Engineer: The target is the UPF0386 protein HNE_3437 from Hyphomonas neptunium, or possibly one domain of it: MDISRAEQRILHLLAQGGRIDLVRDEAGKLTDAHCYSRDGWRYTGLDMALFRKLKRRRTIASERGQPYRITRRGLQLVRSQPDNC

The starting binder is an antibody Fv: VH: QVQLQQSGTELMRPGASVKISCKAFGYTFTDYSMNWMKQRPGQGLDWIGYIYVENDFTTNNRKFKGKATLTVDRSSSTAYMELSSLTSEDSAVYYCARGFTFASPFDYWGQGTLVTVSA VL: DIVLTQSPTYLAVSLGQRATISCRASESVIIFDIDALHWYQQKPGQPPKLLIYRASNLASGIPARFSGSGSRTDFTLTINPVETDDVATYYCQQSSLFKSTFGSGTKLEIK

Predicted structure:
């Protein structure tokens, strides 16, 4: 399965200890997702479309709704990309 | 104090494999990545790849596909690089260096390991 | 891959004068709104030593006569004044993508 360079950048960030925090409005509706490096730098290359795509591919997951972190499937998918080796 | 201690000089024959060690001191080994570099005599630095210690995730330079395998032993705070199917082109000094995440430099380096592959 | 082109390859500078070393990236090295471009000094028989990180930040223990400047794709390492201890090879390196790369190096000599 091939993934875009934008997806690969997110997954590499998460593979190095990064996370995705969800943002909800007052009614609890998901409105945004924020990607952070391990040391807390905000990466602005994540939007909701990319977040939903990564989740659909089961490359990210959370234990209690957040934070989202890379899964074993996500690590394997990034490792298998032509650019990773 | 942060220190990276590499294993000693390796004199090898063509076709053999060699495993170089890099033992980390003075920091939490699992919080960082370990990067590996190749430098042939009188030449520049080639980045081989890294391993993120916490989860064994690796990324390699395409140039070293099938040549270098990166591993860690967390219990001994030691990173390893194995070079396979050695040729004279693999004769070089190899360095380990501590990294962190994107935008971070390699702040501490091992002293280097000379690998010589006989012609 | 991001290619880093250093110039000049060799540089001879009189003691007390200014040395200027250029590094040009084939594409922007900006991530997190930071220039992920670093400079190293390497003397014969020694590992590289970090001099400048993120374009312009002086590493711990490095003399103030070393400085870095530039952004995006064009970067400069400046040594002013040059001293005998500065005879070495200098490398730029980028860490803005999941694969790192080094420049080809600049050898500084005293003339």
């Amino acid at each position: 399965m091939d993934i875009s360079r934008a997806e690969q950048r997110i997954l590499h960030l998460l593979a190095q200890g990064g996370r995705i925090d969800l943002v909800r409005d007052e009614a609890g509706k998901l409105t945004d997702a924020h990607c952070y490096s391990r040391d807390g730098w905000r990466y602005t290359g994540l939007d909701m479309a990319l977040f939903r795509k990564l989740k659909r591919r089961r490359t990210i997951a959370s234990e209690r709704g957040q934070p989202y972190r890379i899964t074993r499937r996500g690590l394997q998918l990034v490792r298998s990309q032509p650019d990773n080796c | 104090q942060v220190q990276l201690q590499q294993s000693g000089t390796e004199l090898m024959r063509p076709g053999a494999s060699v495993k170089i060690s890099c033992k980390a001191f003075g920091y939490t080994f699992t919080d960082y990545s370990m990067n590996w570099m190749k430098q042939r005599p009188g030449q520049g630095l080639d980045w081989i790849g890294y391993i993120y210690v916490e989860n064994d995730f690796t990324t390699n330079n395409r140039k070293f596909k099938g040549k270098a395998t990166l591993t860690v032993d967390r219990s001994s705070s030691t990173a390893y690089m194995e070079l396979s199917s050695l040729t004279s082109e693999d004769s070089a000094v190899y360095y380990c260096a501590r990294g962190f995440t994107f935008a971070s430099p390699f702040d501490y380096w091992g002293q280097g390991t000379l690998v010589t592959v006989s012609a | 891959d991001i290619v880093l082109t250093q110039s000049p390859t060799y540089l001879a500078v009189s003691l007390g004068q200014r040395a200027t070393i250029s590094c040009r990236a084939s594409e922007s090295v900006i991530i997190f709104d930071i220039d992920a471009l670093h400079w190293y000094q390497q003397k014969p028989g020694q590992p590289p030593k970090l001099l400048i990180y993120r374009a312009s930040n002086l590493a711990s223990g490095i003399p103030a006569r070393f400085s870095g400047s530039g952004s995006r794709t064009d970067f400069t390492l400046t040594i002013n004044p040059v001293e005998t201890d500065d005879v070495a090879t200098y490398y730029c390196q980028q860490s803005s993508l999941f694969k790192s790369t080094f420049g080809s190096g600049t050898k500084l000599e005293i003339k």

Where does it sit?

Analyst: Across helical residues around H12, Q16 and L75, a loop from S37 to Y43, and the C-terminal end. Binder residues carry H: or L: for heavy or light chain, numbered sequentially along each; target residues have no prefix. Every structure and binding outcome here is a prediction, never a measurement.

Engineer: Any binding benefit from H:F57L?

Analyst: No predicted benefit, no harm. In CDR-H2, phenylalanine packs against H12, A15, L75 and V78. Leucine keeps all but A15, apparently enough for this largely hydrophobic patch. The starting Fv remains the working design.

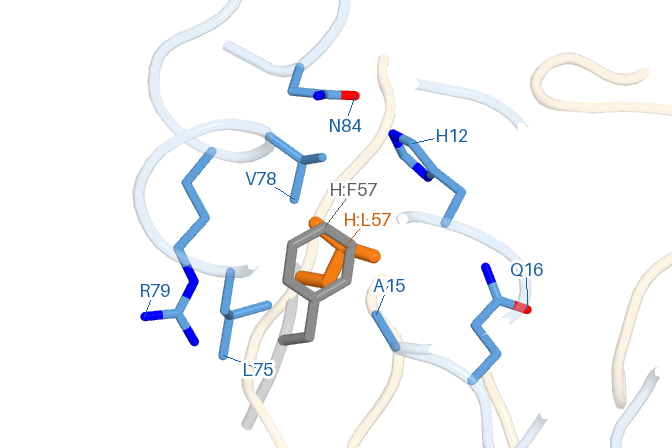
H:F57L near H12, A15, L75 and V78, with the old side chain gray, the new one orange and target residues blue. Each close-up shows one of several predicted models, with close polar atoms joined by dashes; the text follows the consensus of the predictions, so the two can differ.

Engineer: Assume H:F57Y were introduced. Is binding predicted to drop?

Analyst: Yes, and the mutant has no reliable placement on the target. The added hydroxyl may be hard to accommodate where phenylalanine meets L75 and V78.

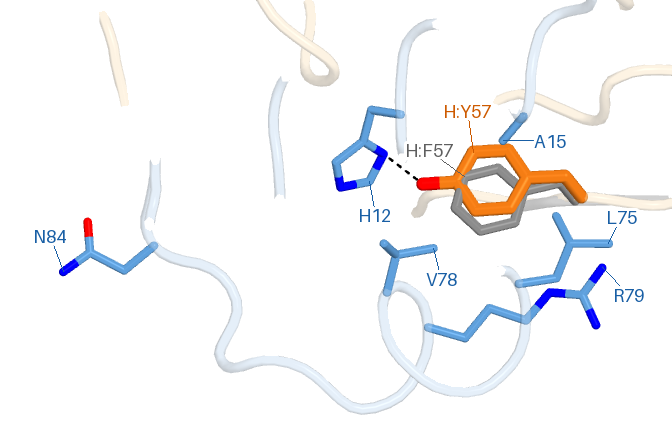
H:F57Y with H12, A15, L75 and V78.

Engineer: Rate H:D31L as positive, negative or null for affinity.

Analyst: Null, by prediction. This CDR-H1 aspartate forms a salt bridge with R38. Leucine instead packs against R38 and hydrogen-bonds to it through the backbone, which may compensate.

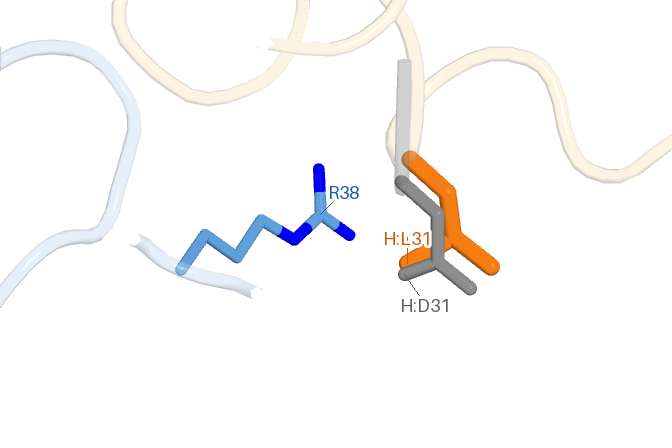
H:D31L beside R38.

Engineer: Is the H:Y52N + L:F32W version a better binder than the working design?

Analyst: No, it's predicted to be far poorer, with no trustworthy pose. H:Y52 hydrogen-bonds to R38 and Q16's backbone, while L:F32, in CDR-L1, lies against L13, S37, W41 and Y43. Shrinking the first could cost contact and enlarging the second could crowd; either might be responsible.

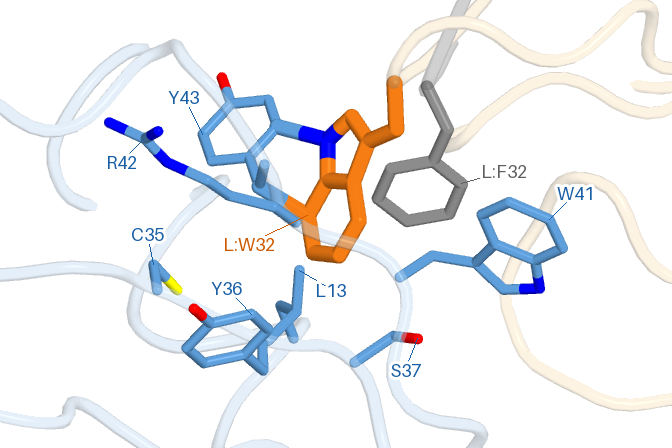
L:F32W with L13, S37, W41 and Y43.

Engineer: Is the L:I34K mutant a stronger binder?

Analyst: Yes, far stronger in the prediction, and it becomes the working design. Both side chains pack against W41 from CDR-L1, so the contacts alone don't explain the gain. Lysine might add a cation–π attraction to the tryptophan ring.

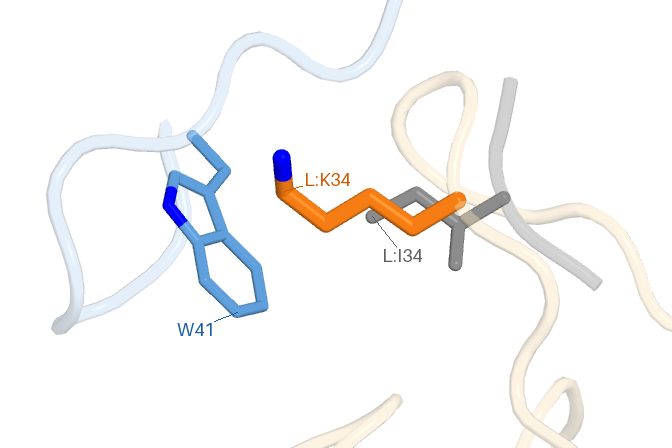
L:I34K beside W41.

Engineer: Any benefit from H:D31G + H:T58L?

Analyst: None predicted, and no harm, so neither is kept. Glycine gives up the salt bridge and packing with R38 but retains a backbone hydrogen bond. H:T58 only grazes R79 and N84 in the working design; leucine bonds to N84 through its backbone. Neither original side chain seems essential.

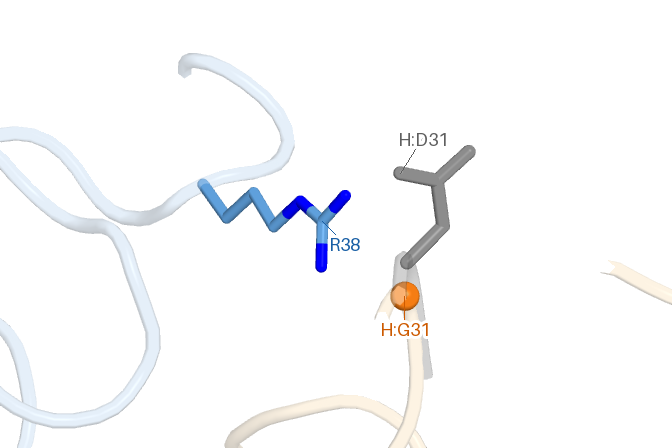
H:D31G beside R38.

Engineer: Suppose H:D31S goes in. Is binding predicted to drop?

Analyst: No, it should stay level. Serine scarcely reaches R38, but H:E54 picks up a salt bridge to it and H:Y52 packs against it, perhaps covering for the aspartate.

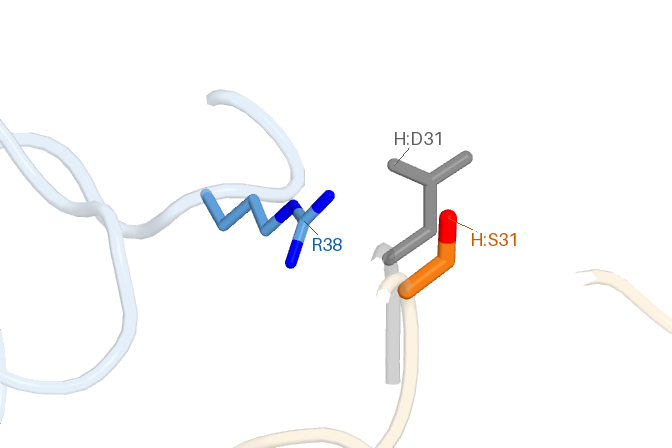
H:D31S beside R38.

Engineer: How does L:L97M + L:F98I rate for affinity?

Analyst: Null, most likely, so the working design stands. In CDR-L3, methionine packs against R9, which leucine only brushes. Isoleucine keeps phenylalanine's H12 contact and adds Q8 and C85. Losses elsewhere, including H:F102 against Q16, may offset that.

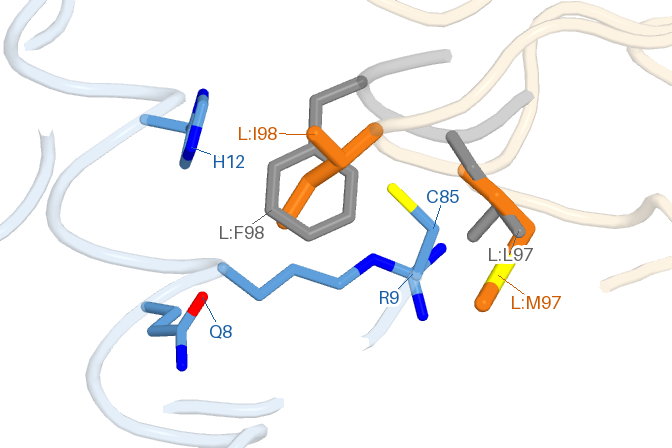
L:L97M + L:F98I with Q8, R9, H12 and C85.

Engineer: Does H:F100G + L:K34I make a better binder than the working design?

Analyst: No, a poorer one is predicted. Glycine removes CDR-H3 packing against R38 and D39. Isoleucine still touches W41, but it undoes the earlier large gain, so the glycine can't be singled out.

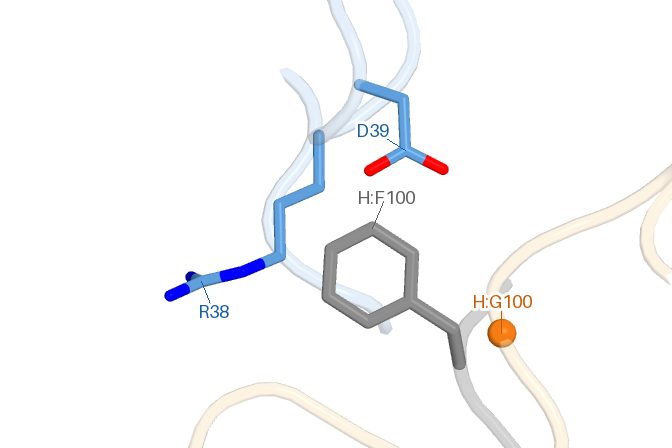
H:F100G with R38 and D39.

Engineer: Is the L:F32E mutant stronger?

Analyst: No, it's modelled as weaker. Glutamate keeps W41 and Y43 and gains hydrogen bonds to T44, but loses L13, S37 and R42. Polar bonds seem a poor exchange for a ring's broad packing here.

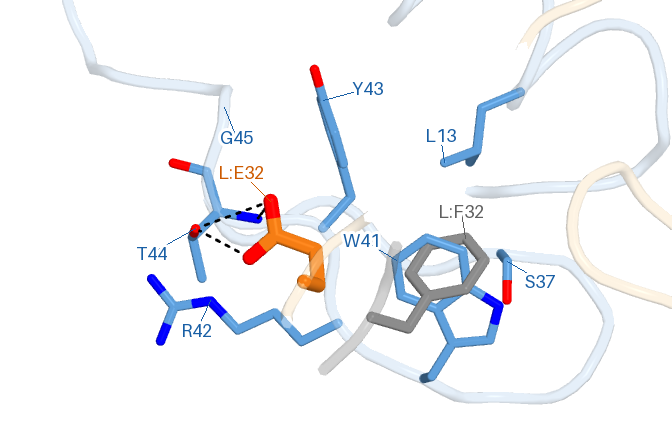
L:F32E with L13, S37, W41, R42, Y43 and T44.

Engineer: Any benefit from H:N55A + L:K34D?

Analyst: None. It's a large predicted liability, and the pose becomes uncertain. Alanine can't make asparagine's side-chain hydrogen bond to the A15 backbone, and aspartate reverses the charge beside W41. Both are plausible causes.

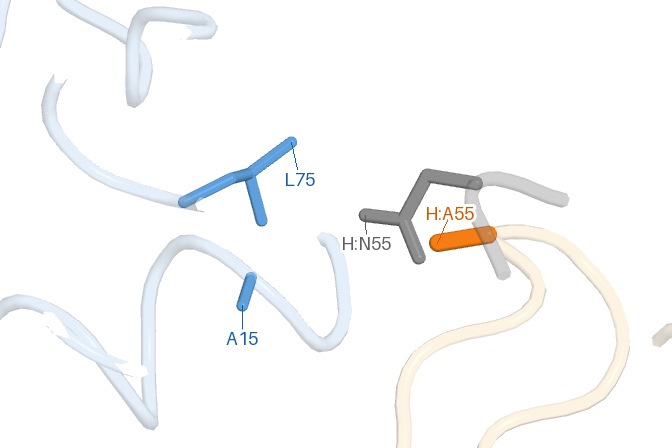
H:N55A with A15 and L75.

Engineer: Assume H:F57W + H:T58S. Is binding predicted to drop?

Analyst: Yes, sharply. Tryptophan keeps phenylalanine's partners and adds R79, while serine loses threonine's faint contact with R79 and N84. That hardly explains the fall. The larger ring may fit awkwardly, but its effect isn't isolated.

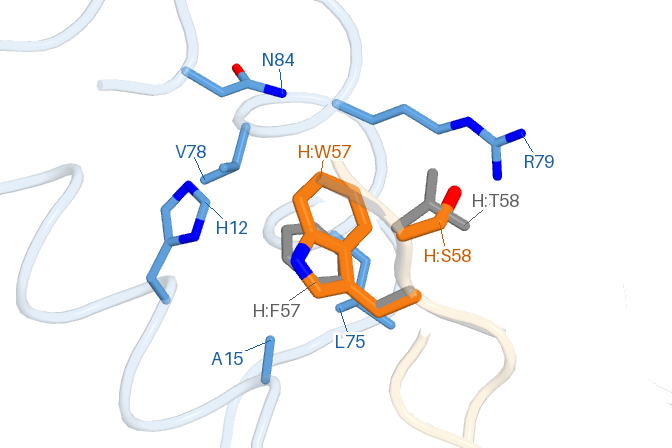
H:F57W + H:T58S with H12, A15, L75, V78, R79 and N84.

Engineer: Rate H:F100K + L:F98W for affinity.

Analyst: Positive, the prediction says, and both join the working design. Lysine gives up phenylalanine's R38 contact but forms a salt bridge with D39. Tryptophan spreads from H12 onto R5, Q8 and R9 along the helix. Charge pairing and wider packing could each contribute.

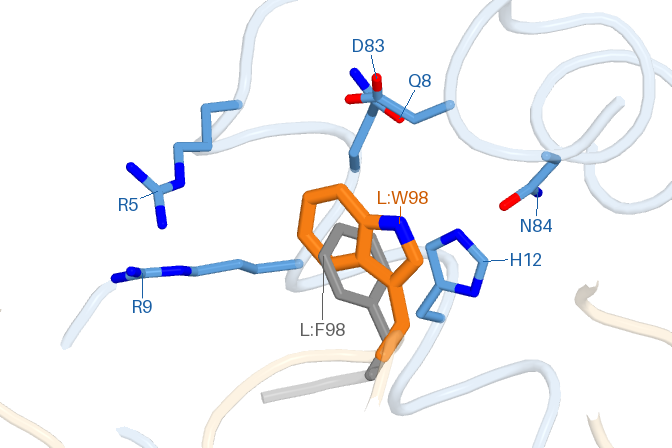
L:F98W with R5, Q8, R9 and H12.

Engineer: Is the H:Y52L + L:L97F version better than that working design?

Analyst: Yes, it's computed to be the better binder, and both are carried forward. Leucine drops tyrosine's hydrogen bonds to Q16 and R38 and packs against A15 and Q16, while H:F102 gains a backbone bond to Q16. L:F97 meets R5, as leucine does. Snugger packing may help, but the credit can't be divided.

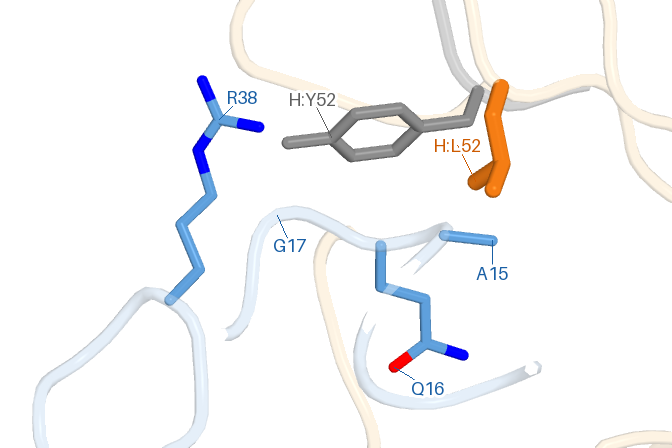
H:Y52L with A15, Q16, G17 and R38.

Engineer: Is the L:K99T mutant stronger?

Analyst: No, it's expected to be weaker. This CDR-L3 lysine hydrogen-bonds to the backbone of D83 and C85. Threonine makes no lasting contact, probably because it is too short.

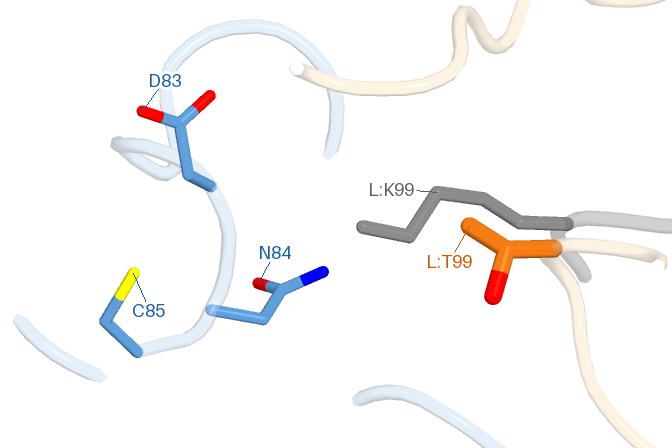
L:K99T with D83, N84 and C85.

Engineer: Any benefit from H:F102N + L:K34R?

Analyst: None, it's a major predicted liability. Phenylalanine packs against H12, L13 and Q16; asparagine keeps only L13 and a hydrogen bond to Q16. Arginine retains both the positive charge and the W41 contact, so the lost ring is the likelier cause, though unproven.

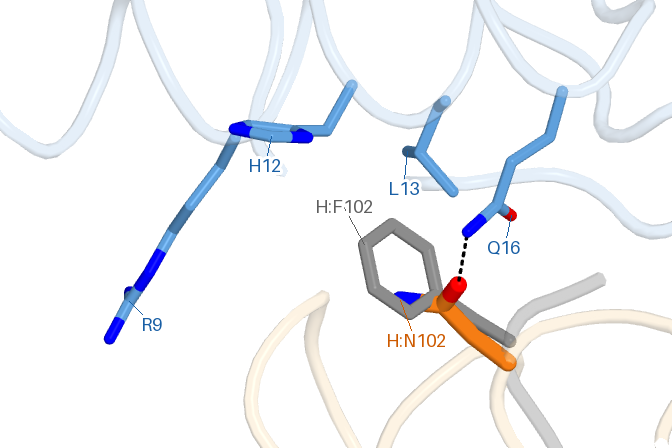
H:F102N with H12, L13 and Q16.

Engineer: Assume H:F57S were introduced. Is binding predicted to drop?

Analyst: Yes, steeply. Serine loses H12, A15 and V78 and merely skims L75 and R79. With leucine tolerated and tyrosine harmful, this patch seems to need a sizeable, wholly nonpolar side chain.

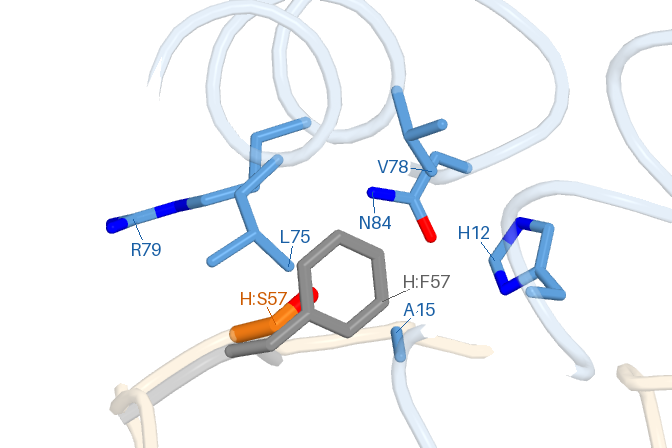
H:F57S with H12, A15, L75, V78 and R79.

Engineer: Rate L:F97L + L:W98F for affinity.

Analyst: Strongly negative, by prediction. Both restore starting residues. Leucine hardly reaches R5, and phenylalanine keeps H12 but loses Q8, R9 and tryptophan's hydrogen bond to the D83 backbone. The two larger rings evidently matter as a pair, though their separate shares are unknown.

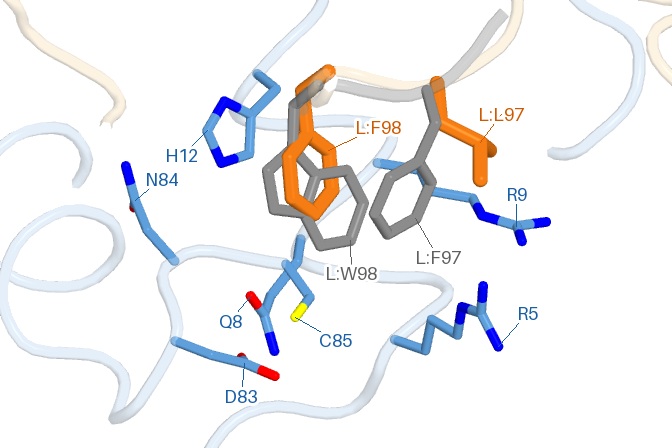
L:F97L + L:W98F with R5, Q8, R9, H12 and D83.

Engineer: Which design comes out best?

Analyst: The one carrying H:Y52L + H:F100K + L:I34K + L:L97F + L:F98W. It is predicted to bind far better than the start, with a confidently modelled interface.

Its sequence is: VH: QVQLQQSGTELMRPGASVKISCKAFGYTFTDYSMNWMKQRPGQGLDWIGYILVENDFTTNNRKFKGKATLTVDRSSSTAYMELSSLTSEDSAVYYCARGKTFASPFDYWGQGTLVTVSA VL: DIVLTQSPTYLAVSLGQRATISCRASESVIIFDKDALHWYQQKPGQPPKLLIYRASNLASGIPARFSGSGSRTDFTLTINPVETDDVATYYCQQSSFWKSTFGSGTKLEIK

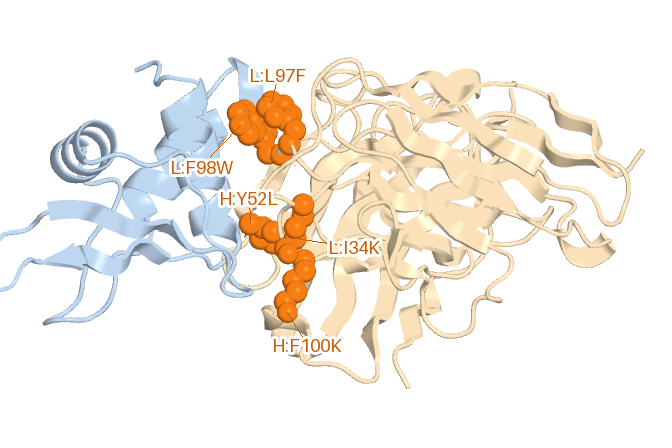
The whole final complex, with the target pale blue, the binder pale orange and side chains that differ from the start as orange spheres.

Engineer: So what does this target want from a binder?

Analyst: The predictions favor nonpolar packing flanked by well-placed lysines. H:57 wants phenylalanine or leucine against H12, L75 and V78, and L:32 favors phenylalanine among L13, W41 and Y43. Lysine at L:34 beside W41 is the clearest single gain, and L:K99 should stay to reach the C-terminal backbone.

From paired mutations, they also favor L:F97 and L:W98 along the helix from R5 to H12, H:K100 opposite D39, H:L52 against A15 and Q16, and keeping H:F102 over H12 and L13. H:31 is tolerant.

Avoid serine or tyrosine at H:57, glutamate at L:32 and threonine at L:99. Tryptophan at H:57 or L:32, aspartate at L:34, alanine at H:55 and asparagine at H:52 or H:102 are suspect, though each appears only alongside another mutation.